# Shaping a Small Helical Binder to Serine Acetyltransferase

How can a small protein cover an oily patch that has charges along its edge? Burying nonpolar side chains is favorable, but shielding a charged group from water is costly unless it finds a partner. The site considered here, on a serine acetyltransferase from Alphaproteobacteria, poses this problem with a mix of aliphatic, aromatic and charged residues. All structures and outcomes below are computed predictions, and none has been measured.

Target sequence: MSLRQAVRADLARITDSRKPYAPLVKWLFTPAFKTMVLARLAAQLARRGKLGKGLARLVWRWNVASSACYISFDADIGEGLLLPHPTGIVIGDDVRIGKGVTIYQNVTLGRANAEQSSYPVIGDGVTLYAGAVIVGPVTVGDGAVVAANAVVNRDVPPGSVVGGVPAKVLARR

Starting binder, 66 residues: YEDEYEKYEDSPAYQAFEAYMEARYNGDSDEEIERLYRELVRELRRAGRSSGGLRAMAELYVAAQQ

This is the structural model for those sequences.
Amino acid sequence: MSLRQAVRADLARITDSRKPYAPLVKWLFTPAFKTMVLARLAAQLARRGKLGKGLARLVWRWNVASSACYISFDADIGEGLLLPHPTGIVIGDDVRIGKGVTIYQNVTLGRANAEQSSYPVIGDGVTLYAGAVIVGPVTVGDGAVVAANAVVNRDVPPGSVVGGVPAKVLARR
Amino acid sequence: YEDEYEKYEDSPAYQAFEAYMEARYNGDSDEEIERLYRELVRELRRAGRSSGGLRAMAELYVAAQQ
Repeated sequence: MSLRQAVRADLARITDSRKPYAPLVKWLFTPAFKTMVLARLAAQLARRGKLGKGLARLVWRWNVASSACYISFDADIGEGLLLPHPTGIVIGDDVRIGKGVTIYQNVTLGRANAEQSSYPVIGDGVTLYAGAVIVGPVTVGDGAVVAANAVVNRDVPPGSVVGGVPAKVLARR
Repeated sequence: YEDEYEKYEDSPAYQAFEAYMEARYNGDSDEEIERLYRELVRELRRAGRSSGGLRAMAELYVAAQQ
């Protein structure tokens, strides 16, 4: 997936405009778009040897400074990510995120502890509401919804709604 | 909490920037482009935002699209 393809899919989540200058306007006026462009740029640079990795860290730092989001350039993030309120989001190394995912503010995707080598896998079309914490080697199934402030430490069935600490299935959609 | 992109899309600064970019992309007269740029600068200042380097960025962006 090219940087251009991913950014175009991200843009489509926040506007229906087909104007060729829409990316520039959204970069300047829409933090959700800027945060994702910087995250994807850092990921692309990280693949370009030691110099690229150094540049990726600078872009990552820029993104942290502008959004207060810690989005690892070693995460695998599918196209069309929407961050309605890009602040306080943590996406750890090697986290995998599918297509068309929505992540609200203060969501954490990470390892359960320092000794584990595995990380969350977020399916396509998942919605993670504000303050959700998804830790450890868990899969959140396609189309699932994780309620605000939920703590997920077990697999989430596709199409389900989960909530609470620890999260439990509240509904099937 | 607020829907950031909808809030900013209604702002005078956002609308002024869209108008400026539309005029630049369409190759409108230099007089019209300059008028729209001045209005954009005014609206950005009212919103507490900087306009530094904006003209150059817009010029480069349009050139890159060709």

The binder's first helix lies across target Tyr21, Leu24, Val25, Leu28 and Phe29, with target Lys19 and Lys26 nearby. Its third helix reaches target Pro20, Tyr21 and Leu24, and its N-terminal loop trails toward target His85. Each step makes one or more substitutions in the binder and is compared with the working design, the best one so far.

## The rim around target Lys26

Step 1 changes Glu9 to Thr and Leu54 to Val. Glu9 forms a salt bridge with target Lys26, while Leu54 only grazes target Leu28. The variant ranks about the same and is not kept. Thr9 makes faint contact with the lysine and Val54 has no lasting partner, so this particular salt bridge appears dispensable.

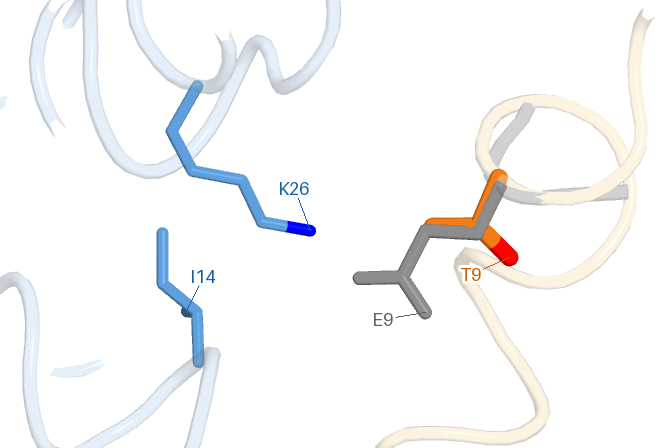
Glu9 to Thr near target Ile14 and Lys26, with the old side chain in gray, the new one in orange and target residues in blue. Only one of the repeated predictions is pictured each time, with dashes for its possible hydrogen bonds; the discussion ignores those that don't recur across predictions.

Step 2 changes Glu2 to Asp, Tyr5 to Asn, Glu9 to Asp and Glu18 to Ser. In that order, the old residues make a backbone hydrogen bond to target His85, rest on target Thr30, pair with target Lys26 and lie against target Val25. The set is predicted to be harmless but brings no gain, so it is left behind. Asp9 keeps the salt bridge, the other positions retain only glancing contacts, and binder Leu44 now meets target Phe29. The weakened contacts may be worth little, or the new one may offset them.

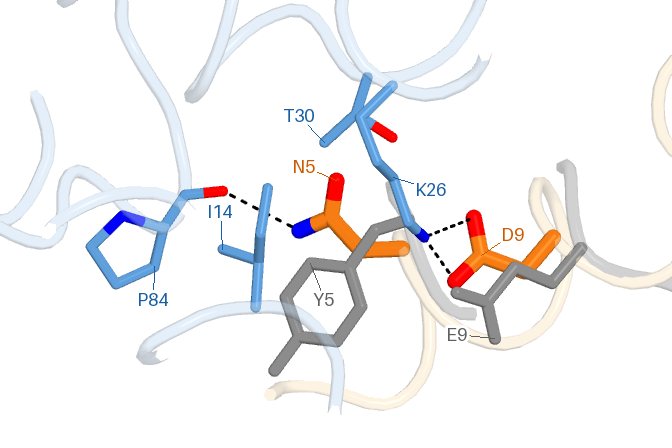
Tyr5 to Asn and Glu9 to Asp, with target Ile14, Lys26, Thr30 and Pro84.

Step 3 changes only Tyr14 to Glu, replacing a ring that lies against target Val25 and Phe29. The variant ranks far better and becomes the working design. Glu14 keeps those contacts and adds a salt bridge to target Lys26. The binder settles into a new position, where its Leu44 reaches target Phe29 and its Glu9 no longer pairs with the lysine. Glutamate probably suits this boundary because its methylene groups can cover nonpolar surface while its carboxylate reaches the charge.

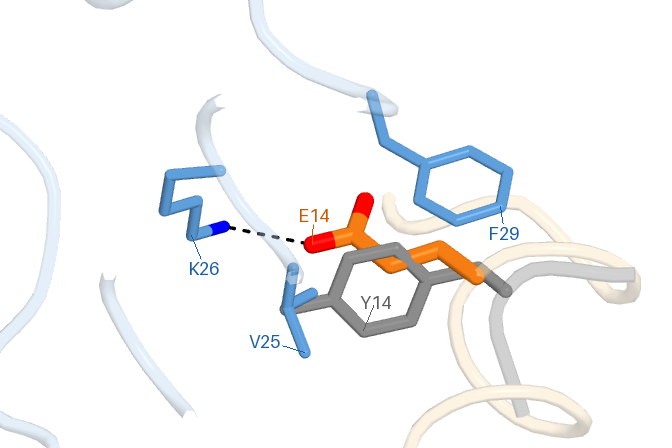
Tyr14 to Glu, with target Val25, Lys26 and Phe29.

## The N-terminal loop and the face of the first helix

Step 4 changes Glu2, which now just brushes target Tyr104, to Pro. The ranking is essentially unchanged, and the working design stays. Pro2 has no persistent contact, which suggests that the glutamate adds little.

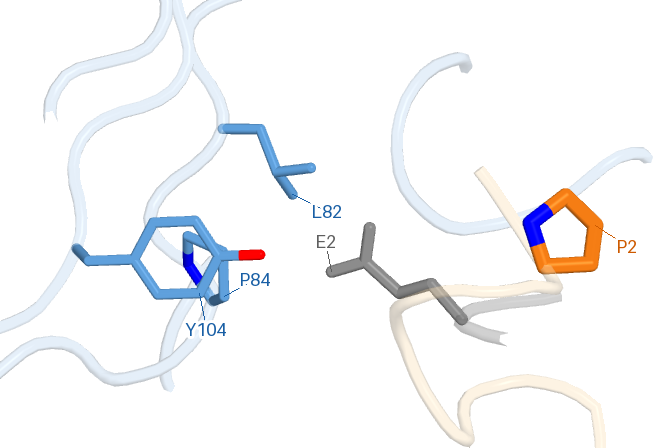
Glu2 to Pro, with target Leu82, Pro84 and Tyr104.

Step 5 changes the same Glu2, with its light touch on target Tyr104, to Asp. By the model, this variant is about as likely to bind, and it is not adopted. Asp2 also stays clear of the target, so position 2 seems to tolerate quite different side chains.

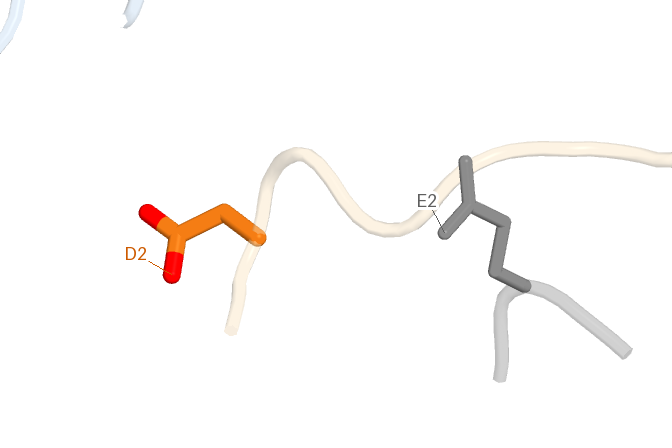
Glu2 to Asp, with the old binder laid onto the new pose and no target residue near enough to draw.

Step 6 changes Tyr1 to Gly, Glu2 to Pro, Phe17 to Met and Gln65 to Val. Tyr1 has no regular partner, Glu2 brushes target Tyr104, and Gln65 grazes target Pro20. Phe17 spreads over target Leu24, Val25, Leu28 and Phe29. The combination is predicted to improve binding, and all four substitutions are carried forward. Gly1 and Pro2 remain free, Met17 keeps only target Phe29, and Val65 sits against target Pro20. Valine may suit the nonpolar proline ring, and flexible methionine may fit more easily than phenylalanine. Pro2 was neutral alone, but the credit cannot be divided further.

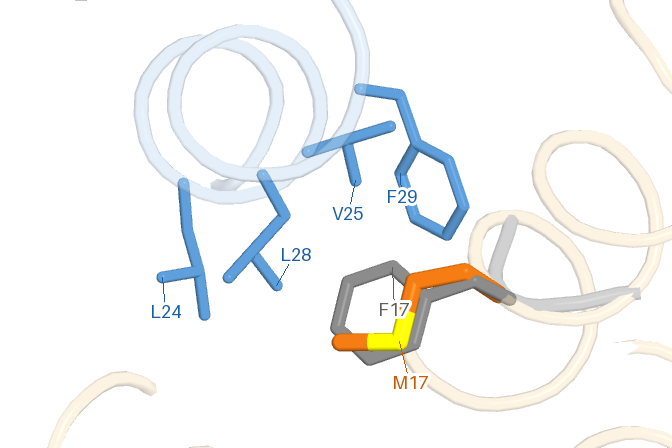
Phe17 to Met, with target Leu24, Val25, Leu28 and Phe29.

Step 7 changes Glu6 to Val, Ser11 to Trp, Glu14 to Ser and Met21 to Ile. Glu6 is unengaged and Ser11 skims target Phe29. Glu14 touches target Val25, Lys26 and Phe29, and Met21 covers target Tyr21 and Leu24. The variant ranks far worse and is dropped. The model cannot place it reliably, so there are no new contacts to read. Serine cannot reproduce the Glu14 salt bridge and branched isoleucine may fit poorly at 21, though neither effect is isolated.

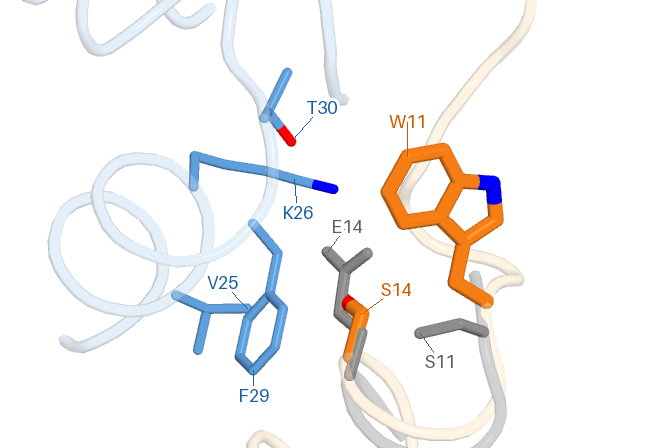
Glu14 to Ser and Ser11 to Trp, with target Val25, Lys26, Phe29 and Thr30.

Step 8 changes Ala13, which lies against target Phe29, to Ile, and Glu18, which lies against target Val25, to Ser. The pair is predicted to impair binding and is set aside. Ile13 still meets the phenylalanine, while Ser18 only skims target Tyr21 and Val25. New contacts elsewhere, including binder Tyr8 with target Ile14 and binder Met17 with target Val25, do not compensate. Ser18 was tolerated in step 2, which hints at crowding by Ile13, but that was a different background.

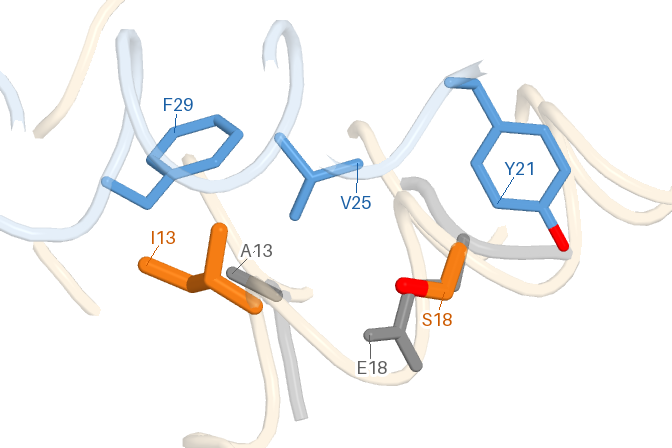
Glu18 to Ser and Ala13 to Ile, with target Tyr21, Val25 and Phe29.

Step 9 changes Asp3, which makes a backbone hydrogen bond to target Tyr129, to Met. The substitution is predicted to be harmless, with no benefit, and is not kept. Met3 makes the same bond, as one might expect when the main chain does the work.

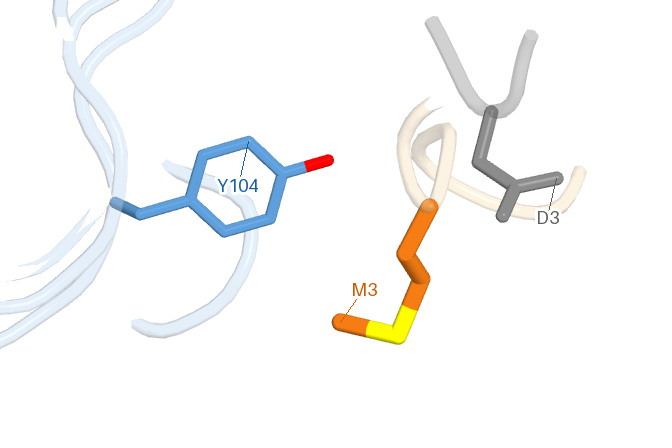
Asp3 to Met, with target Tyr104.

## Around target Tyr21 and Phe29

Step 10 changes Ala13 to Tyr, Glu14 to Trp, Glu22 to Phe and Tyr61 to Leu. Ala13 and Glu14 both meet target Phe29, with Glu14 also reaching target Val25 and Lys26. Glu22 pairs with target Lys19 and both touches and hydrogen-bonds to target Tyr21. Tyr61 rests against target Tyr21 and Leu24 and hydrogen-bonds to the backbone of target Pro20. By the model, the variant is far less likely to bind, and it is discarded. No trustworthy arrangement emerges. The added bulk and the loss of charged and hydrogen-bonding groups could each contribute.

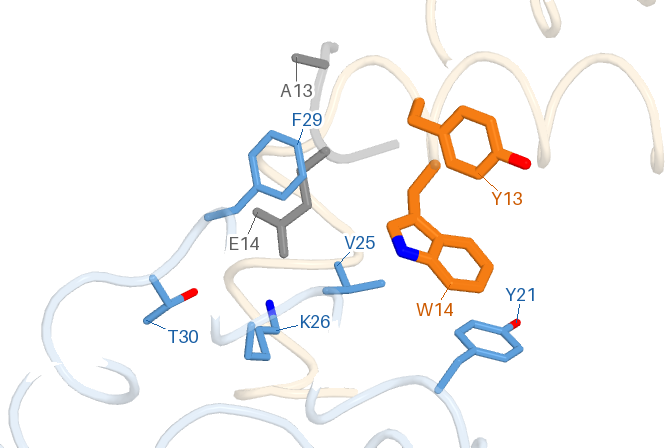
Glu14 to Trp and Ala13 to Tyr, with the variant laid onto the earlier design's pose beside target Tyr21, Val25, Lys26, Phe29 and Thr30.

Step 11 changes Glu4 to Gln, Glu6 to Asp, Met17 to Leu and Leu44 to Ile. The glutamates have no lasting partners, while Met17 and Leu44 both lean on target Phe29. These conservative substitutions rank far worse and are not retained. Leu17 and Ile44 still meet the phenylalanine, Leu17 adds target Val25, Gln4 grazes target Tyr104 and Asp6 stays free. The contacts do not explain the drop.

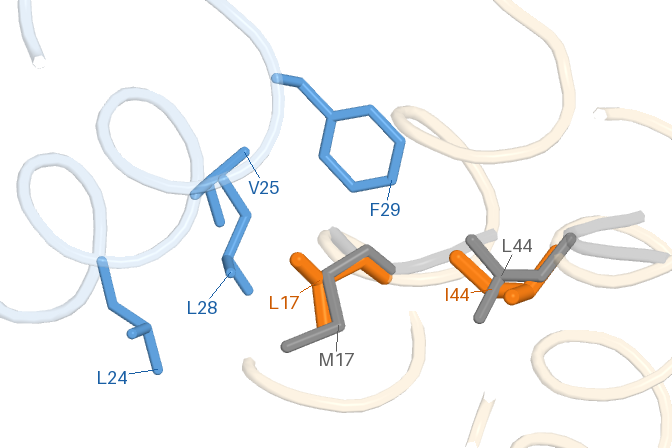
Met17 to Leu and Leu44 to Ile, with target Leu24, Val25, Leu28 and Phe29.

Step 12 changes Ser11 to Trp, Glu22 to Trp, Leu44 to Phe and Val65 to Phe. Ser11 skims target Phe29 and Leu44 rests on it, Glu22 bonds to target Lys19 and Tyr21, and Val65 covers target Pro20. The set is predicted to be harmful, so the working design stands. Trp22 lies against the same partners without the salt bridge or hydrogen bond. Phe44 keeps its contact, Trp11 finds none, and Phe65 hardly reaches the proline. The binder moves, bringing its Tyr61 against target Pro20 but breaking a salt bridge between its Asp10 and target Lys26. The larger rings apparently do not repay the lost polar interactions.

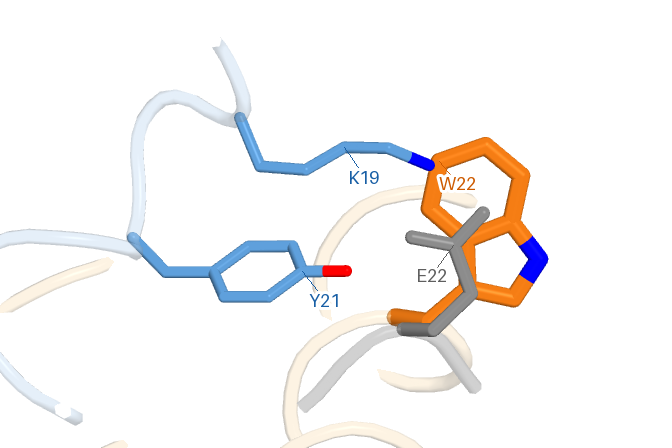
Glu22 to Trp, with target Lys19 and Tyr21.

Step 13 changes Glu6 to Arg, Glu14 to Tyr, Leu44 to Met and Arg49 to Met. Glu6 is free and Glu14 pairs with target Lys26. Glu14, Leu44 and Arg49 all touch target Phe29, and Arg49 also hydrogen-bonds to the backbone of target Leu28. The variant ranks worse and is dropped. Tyr14 offers the lysine only a hydrogen bond, Met44 disengages, and Met49 keeps the phenylalanine but loses the backbone bond. As the binder repositions, its Asp10 leaves target Lys26 and its Glu18 leaves target Val25. Arg6 pairs with target Asp16, and binder Pro2 and Tyr5 reach target Ile14, but these loop contacts seem a poor exchange. The result agrees with step 3 without isolating position 14.

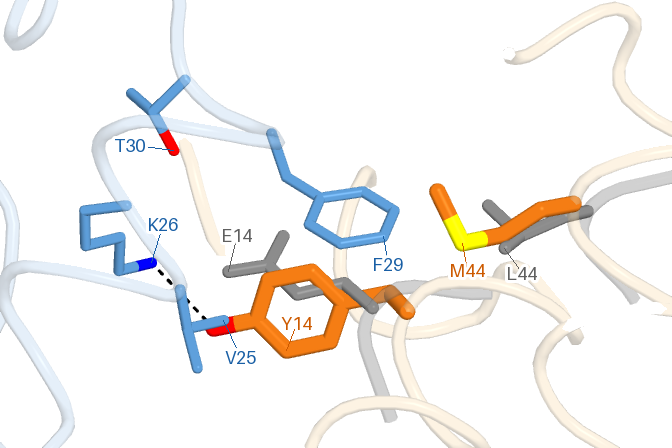
Glu14 to Tyr and Leu44 to Met, with target Val25, Lys26, Phe29 and Thr30.

Step 14 changes Arg49 to His and Val65 to Ala. Arg49 holds the target's Leu28 backbone and Phe29, while Val65 sits on target Pro20. The pair is predicted to impair binding greatly and is not kept. Neither new residue maintains a contact, and the binder shifts, with its Tyr5 meeting target Thr30 and Ala32. The shorter side chains probably release both ends of the patch at once.

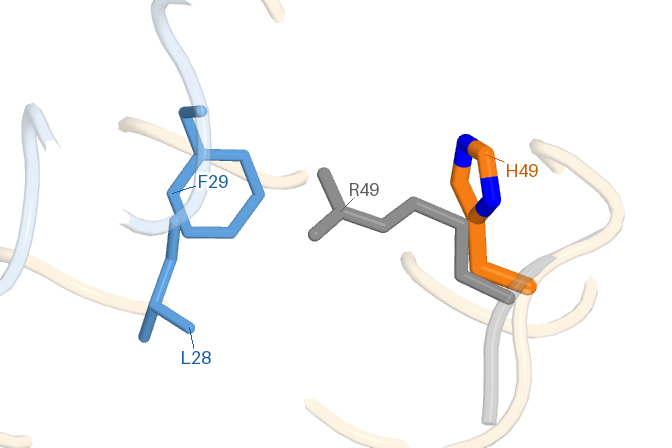
Arg49 to His, with target Leu28 and Phe29.

## The surface at target Pro20 and Leu24

Step 15 changes Tyr25 to Met and Met57 to Leu. Tyr25 lies against target Pro20 and Tyr21, and Met57 against target Leu24 and Leu28. The variant ranks better and becomes the working design. Met25 keeps the same partners, Leu57 keeps only target Leu24, and binder Glu18 gains target Tyr21. A closer fit around the target's Tyr21 is a plausible reason, although either substitution could be responsible.

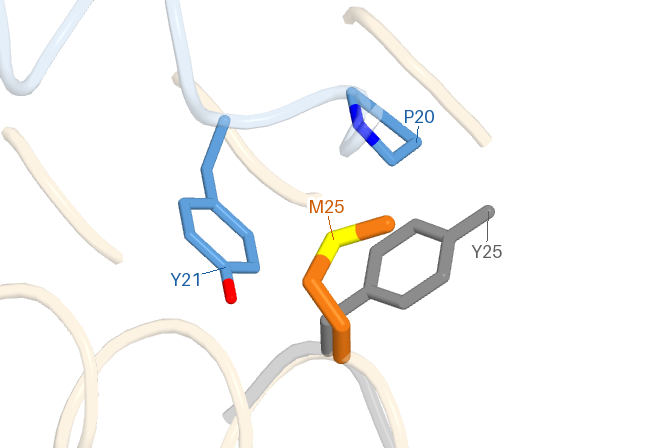
Tyr25 to Met, with target Pro20 and Tyr21.

Step 16 changes Tyr61 to Asp. The tyrosine covers target Tyr21 and Leu24 and hydrogen-bonds to the backbone of target Pro20. The substitution is predicted to be very harmful and is discarded. The model finds no dependable placement for this variant. Aspartate probably fails because it is short, brings charge to a nonpolar surface and cannot donate a hydrogen bond to a backbone carbonyl.

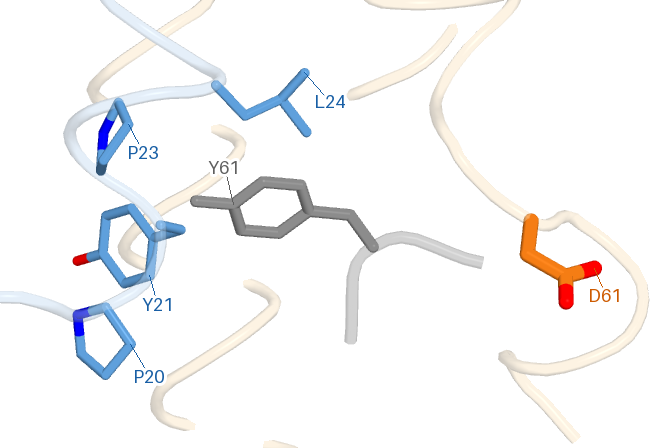
Tyr61 to Asp, with the variant laid onto the earlier design's pose beside target Pro20, Tyr21, Pro23 and Leu24.

## What the target asks of a binder

The best design comes from step 15. It carries Tyr1 to Gly, Glu2 to Pro, Tyr14 to Glu, Phe17 to Met, Tyr25 to Met, Met57 to Leu and Gln65 to Val. It ranks far better than the start, and its interface is predicted with confidence.

Final binder: GPDEYEKYEDSPAEQAMEAYMEARMNGDSDEEIERLYRELVRELRRAGRSSGGLRALAELYVAAVQ

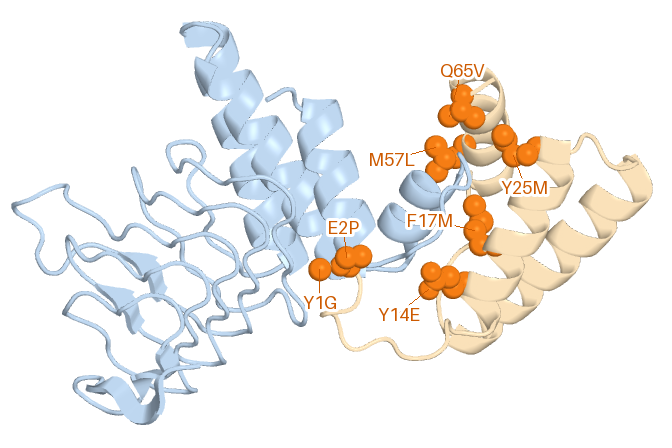
The whole final complex, with the target in pale blue, the binder in pale orange and side chains that differ from the start as orange spheres.

The predictions favor a nonpolar center of moderately sized side chains. Binder Ala13, Met17 and Leu44 surround target Phe29, while binder Met21, Met25, Leu57 and Val65 cover the stretch from target Pro20 to Leu24. Binder Glu18 lies across target Tyr21 and Val25.

At the edges, they favor long side chains that combine surface contact with a polar bond. Single substitutions support glutamate at binder position 14, pairing with target Lys26, and tyrosine at 61, reaching the target's Pro20 backbone. Binder Glu22, opposite target Lys19 and Tyr21, and Arg49, at the target's Leu28 backbone, follow the same pattern, though they were changed only in groups. In the binder's loop, Asp10 also pairs with target Lys26, Lys7 pairs with target Asp16, and Tyr5 rests on target Ile14, Leu82 and Pro84. Positions 2 and 3 appear tolerant.

The predictions argue against aspartate at binder position 61 and against trading the glutamates at 14 and 22 for aromatic rings. They also caution against enlarging Ala13 or shortening Arg49 and Val65 together. Extra contacts are not enough to make a design rank better here, and the favored designs are those that cover the nonpolar patch while giving its neighboring lysines charged partners.